Designing a minibinder against a fungal gluconokinase

The target is gluconokinase from a sordariomycete fungus, an enzyme that phosphorylates gluconate. Its site is largely helical, mixing aromatic and aliphatic side chains with charged ones. All structures and binding outcomes here are computed, and none comes from an experiment.

Target sequence: MLSYDSPMSVNGQPPKSPSGLTNGVQQAVASKTQPKVPGVPTSANNGAHVNGSLPTKYHHIWLVTGPAGCGKTTVAEYLAQALKLPYIEGDSFHPQANIEKMANGIPLTDADRWDWLVALREESRHQLAAGSDGVVLTCSALKRKYRDVIRVAGYYDRSILIHFIYLSASENVLVQRVTARSAATNHYMGANMVRSQFQTLEPPMADETDVISLDVSRSLEEVQRDALASVKAAMEEEEA

Starting binder, 76 residues: EERLMERYRRRIREFLRGGSKEDDFNKFIARELSAFKDYLEKLDLSISEKVFKFDRFISFMRKLFEWYPSFPKGAA

The binder meets the site with its second and third helices and the loop that follows. Each round makes two mutations in the current lead, initially the starting binder, and is judged against it. Residues belong to the binder unless marked as the target's.

How do Asp38 to Lys and Leu64 to Ser affect binding? Very negatively, the prediction says, with no reliable pose. Asp38 has no lasting target contact, while Leu64, in the third helix, rests against target Asp148. Small, polar serine may leave that patch uncovered, though the charge reversal could also matter.

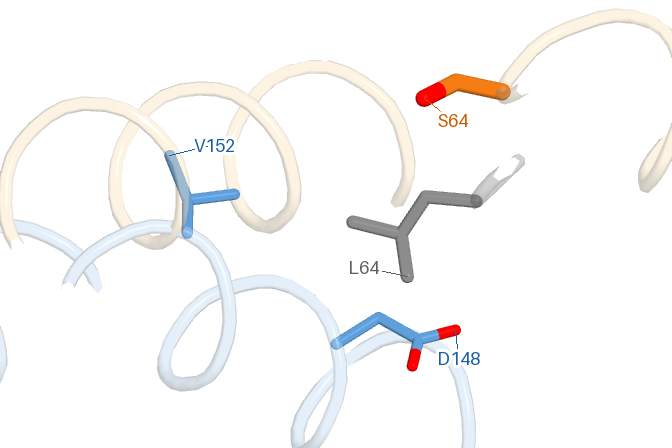
Leu64 to Ser near target Asp148 and Val152, with the old side chain gray, the new one orange and target residues blue. Each close-up shows one of several predicted models, with close polar atoms joined by dashes; the text follows the consensus of the predictions, so the two can differ.

Would the binder do better or worse with Ala35 to Leu and Trp67 to Glu? Much worse, as modelled, and its placement becomes uncertain. Ala35 only grazes target Tyr156, and the loop's Trp67 lies against target Arg144. Glutamate could pair with arginine, but it gives up a broad ring, and leucine may crowd the second helix.

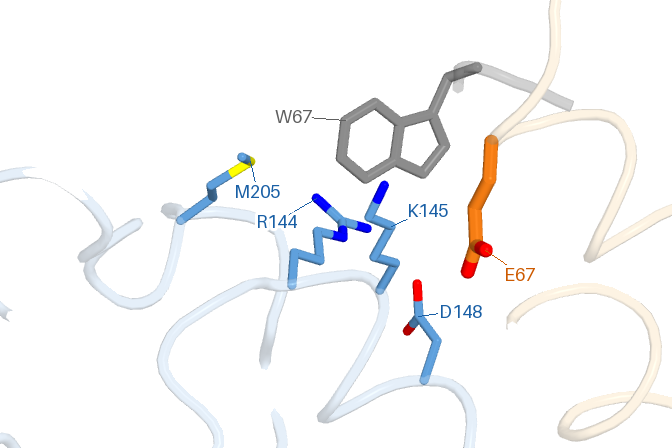
Trp67 to Glu near target Arg144, Lys145 and Asp148.

Should we worry about Lys53 to Ala and Phe65 to Trp? Yes, binding is predicted to fall sharply, with no dependable pose. Lys53 merely brushes target Tyr155, and Phe65 leans on target Asp148. These contacts do not tell us which mutation is responsible.

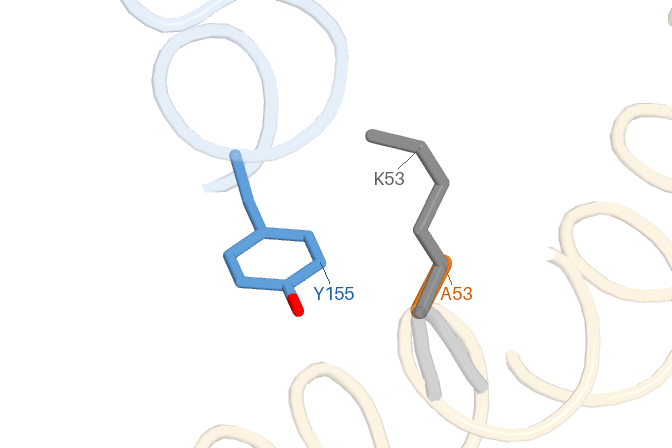
Lys53 to Ala beside target Tyr155.

Is the variant with Ala35 to Tyr and Phe65 to Asp predicted to bind more strongly? No, far more weakly, and it cannot be placed reliably. Aspartate would put a negative charge where the phenyl ring meets target Asp148, plausibly repelling it. Tyrosine also adds considerable bulk near target Tyr156.

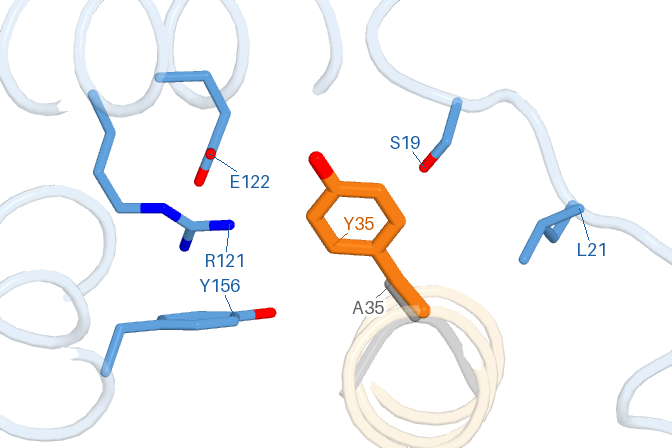
Ala35 to Tyr near target Arg121, Glu122 and Tyr156.

What is the impact of Arg56 to Asp and Phe65 to Trp? Negligible, by prediction, so the current lead stays. Position 56 skims target Tyr155 with either charge. Trp65 loses steady contact, but the binder shifts and Phe60 reaches target Asp148, perhaps compensating. Tryptophan at 65 can therefore be tolerated, at least alongside Asp56.

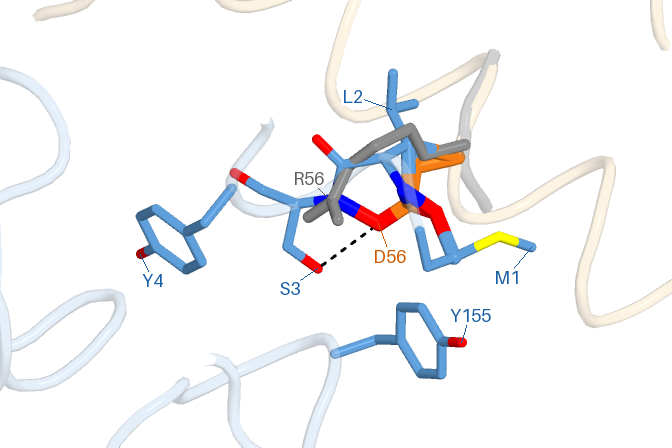
Arg56 to Asp near target Tyr155 and Met1 through Tyr4.

Does binding get better or worse after Arg13 to Gln and Ile47 to Trp? Far worse, the calculation suggests, with the binder in a different pose. Neither position, in the first and third helices respectively, holds a target contact before or after. An effect on the binder's own fold is possible, but the contacts offer no explanation.

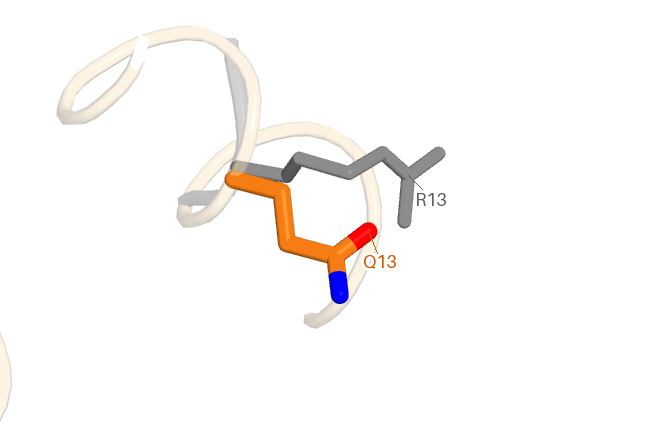
Arg13 to Gln, with no target residue close enough to draw.

Are Phe36 to Leu and Phe65 to Ile cause for concern? Yes, predicted binding drops steeply and no convincing pose emerges. Phe36 nestles against target Tyr155 and Tyr156, and Phe65 against target Asp148. Both replacements remain hydrophobic, which suggests that ring size or shape matters at one or both positions.

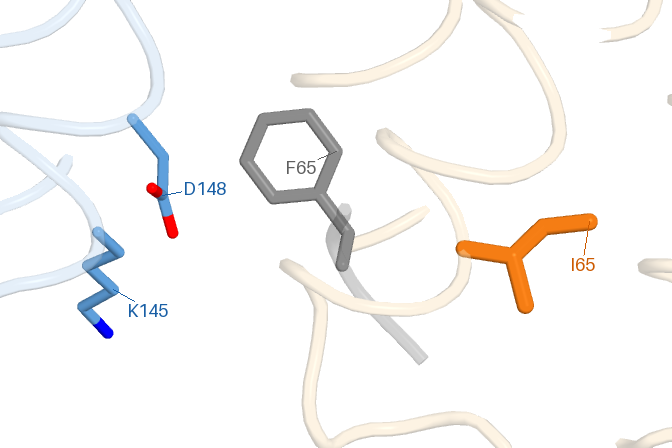
Phe65 to Ile near target Lys145 and Asp148.

Do Glu6 to Gly and Glu32 to Ala strengthen binding? No, the model has it far weaker, with the pose in doubt. Alanine cannot make the salt bridge from Glu32 to target Arg121. Glu6 has no stable target partner, but glycine could loosen the first helix.

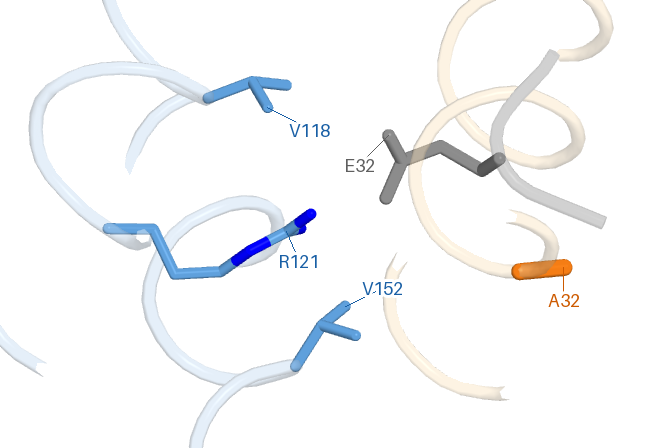
Glu32 to Ala near target Val118, Arg121 and Val152.

How would we describe the effect of Phe28 to Trp and Trp67 to Gln? Strongly negative in the prediction, which settles on no clear pose. Phe28 fits among target Trp114, Val118 and Val149, a hydrophobic patch that may not accommodate a larger ring. Glutamine also removes the ring lying against target Arg144.

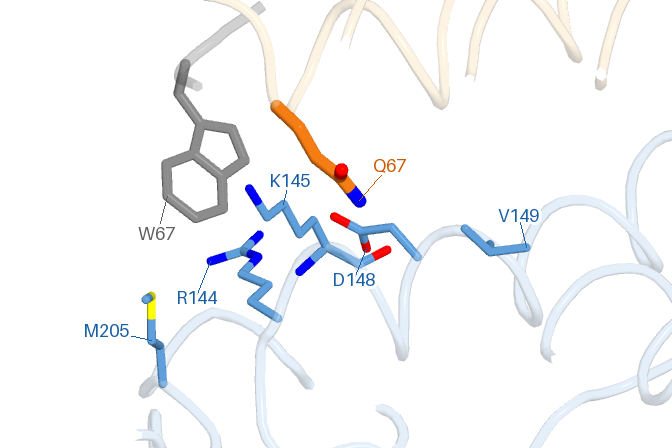
Trp67 to Gln near target Arg144, Lys145 and Met205.

Would Arg31 to Met and Tyr39 to Ile help or hurt? They are predicted to hurt greatly, leaving the docking uncertain. Methionine cannot replace the salt bridge from Arg31 to target Asp115. Tyr39 lies against target Tyr156 and hydrogen-bonds to its backbone, and isoleucine offers neither ring nor hydroxyl.

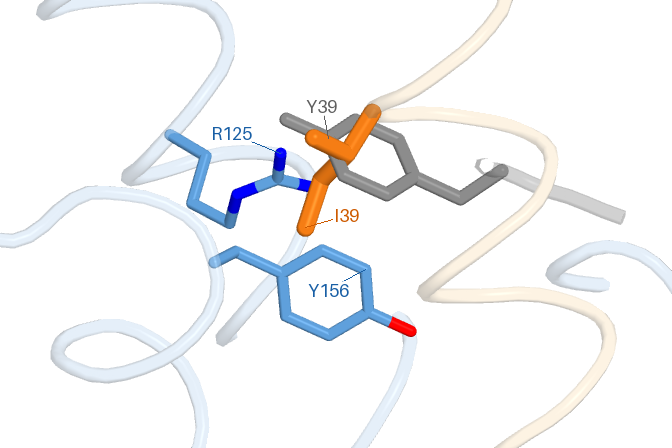
Tyr39 to Ile near target Arg125 and Tyr156.

Should Asp24 to Ser and Phe60 to His worry us? No, they are predicted to enhance binding, and this variant becomes the current lead. Ser24 keeps the aspartate's contact with target Ala111 and hydrogen bond to target Trp114, so these need no charge. His60 retains target Tyr155 but lets go of target Val152. As the binder shifts, Phe65 picks up that valine and Phe36 leaves the tyrosine. Either mutation could account for the gain.

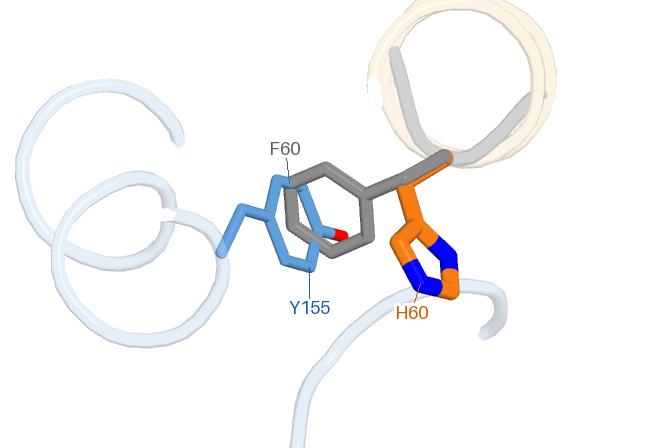
Phe60 to His beside target Tyr155.

Is stronger binding expected from Arg31 to Asn and Lys53 to Gln? No, much weaker binding is expected. Short, neutral Asn31 loses the bridge to target Asp115, while Gln53 just grazes target Tyr155. In the shifted pose, Phe36 regains that tyrosine, but Ser24 loses its hydrogen bond and Phe65 slips off target Val152. Glu22 also approaches target Asp110, a likely repulsion.

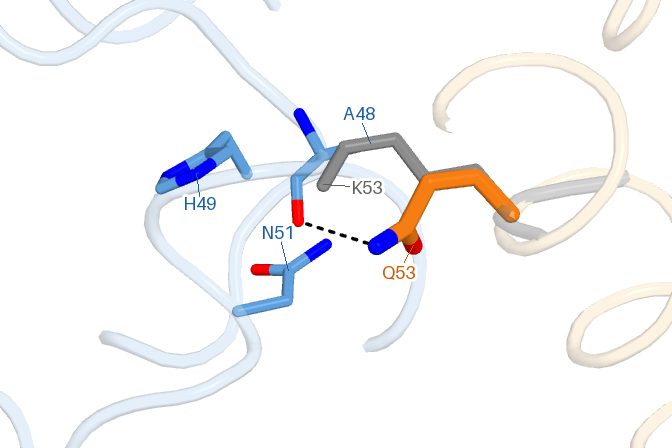
Lys53 to Gln near target Ala48, His49 and Asn51.

What do Arg31 to Met and Glu32 to Thr do to binding? The predicted effect is heavily negative, with no trustworthy pose. These second-helix neighbours give up their salt bridges to target Asp115 and Arg121. Charge pairing plausibly helps position this helix, although neither residue is ever changed alone.

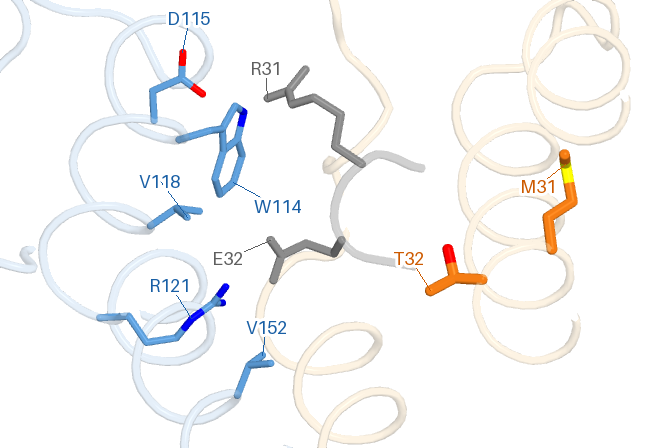
Arg31 to Met and Glu32 to Thr near target Asp115, Val118 and Arg121.

Is the binder better or worse off with Ala35 to Phe and Leu64 to Glu? Far worse, as computed, and its position is unresolved. Leu64 now touches target Asp148 and Tyr155, so glutamate would bring like charges together. Phenylalanine, like leucine and tyrosine earlier, may be too large to replace the alanine near target Tyr156.

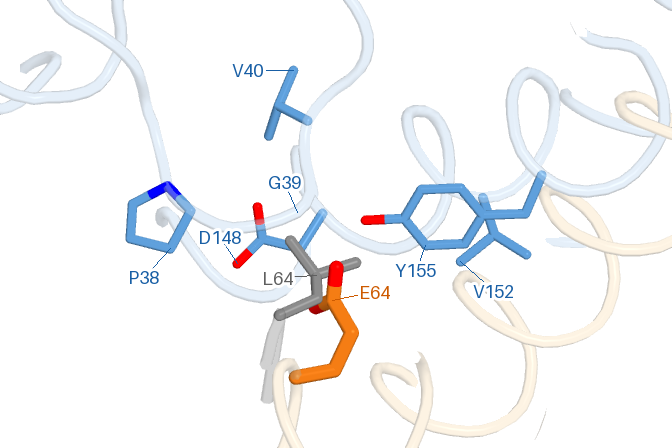
Leu64 to Glu near target Asp148, Val152 and Tyr155.

Need we worry about Tyr39 to Phe and Trp67 to Arg? No, predicted binding improves, and both mutations join Ser24 and His60 in the current lead. The pose shifts, and Phe39 keeps a ring against target Tyr156, suggesting the hydroxyl is dispensable. Arg67 lies along target Arg144 despite their shared charge. Flat guanidinium groups can stack, so arginine may mimic tryptophan in a way glutamate and glutamine do not. The credit cannot be divided between the mutations.

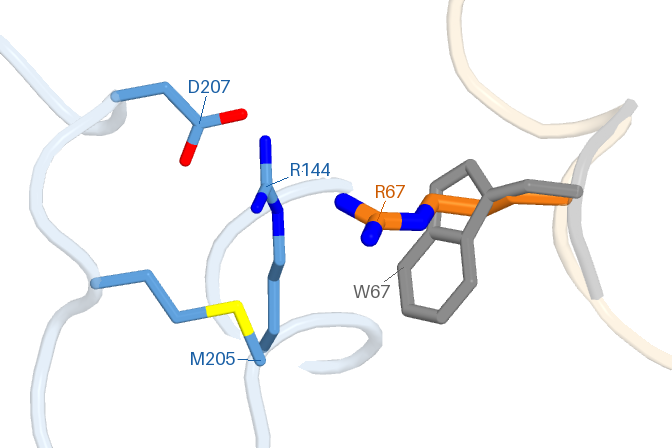
Trp67 to Arg near target Arg144, Met205 and Asp207.

Does the variant with Phe57 to Leu and His60 to Phe bind more tightly? No, it is predicted to bind far more weakly, in a different pose. Leu57 keeps target Tyr155 but loses target Val152, while Phe60 touches that tyrosine and target Asp148. The starting binder accommodates Phe60, so suspicion falls on losing the ring at 57, though the reversal may contribute.

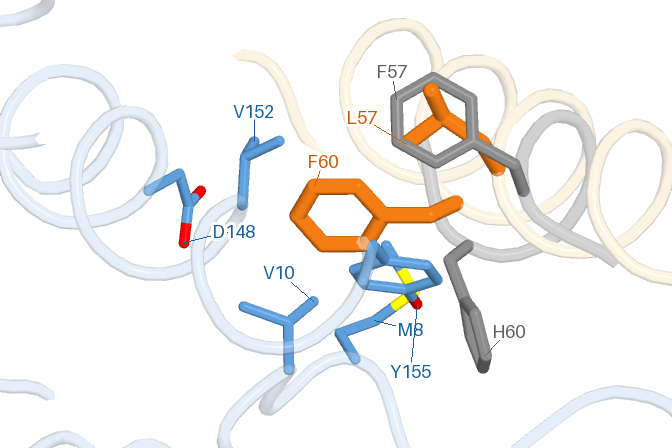
Phe57 to Leu and His60 to Phe near target Asp148, Val152 and Tyr155.

The best design overall carries Asp24 to Ser, Tyr39 to Phe, Phe60 to His and Trp67 to Arg. Its predicted binding is far better than the starting binder's, and its interface is modelled with confidence.

Final binder: EERLMERYRRRIREFLRGGSKEDSFNKFIARELSAFKDFLEKLDLSISEKVFKFDRFISHMRKLFERYPSFPKGAA

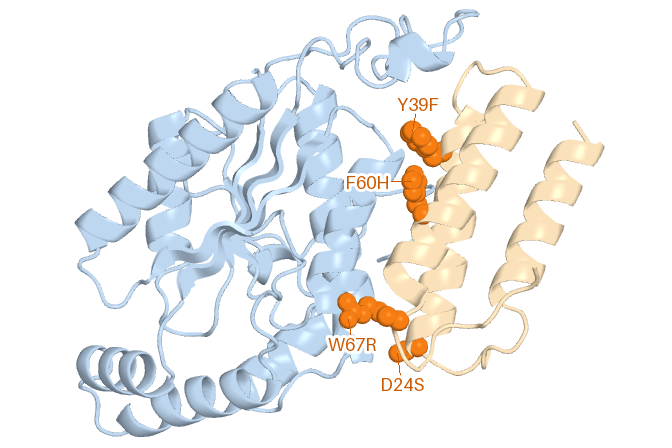
The final complex, with the target pale blue, the binder pale orange and side chains that differ from the start as orange spheres.

So what does this target want? Along the second helix, the predictions favor Phe25 and Phe28 against target Trp114, with Phe28 also reaching target Val118 and Val149. They favor a small hydrogen-bonding residue at 24, Arg31 and Glu32 opposite target Asp115 and Arg121, and rings at 36 and 39 against target Tyr156.

Along the third helix, they favor hydrophobic Phe57, Met61, Leu64 and Phe65 over target Asp148, Val152 and Tyr155, with His60 beside that tyrosine. In the loop, they favor a flat-ended side chain such as Arg67 against target Arg144, and Tyr68 touching target Lys145 and hydrogen-bonding to target Asp148.

The predictions discourage breaking the salt bridges, enlarging Phe28 or Ala35, replacing interface rings with aliphatic side chains, and placing acids at 64 or 65. Because the mutations come in pairs, each of these warnings remains an inference.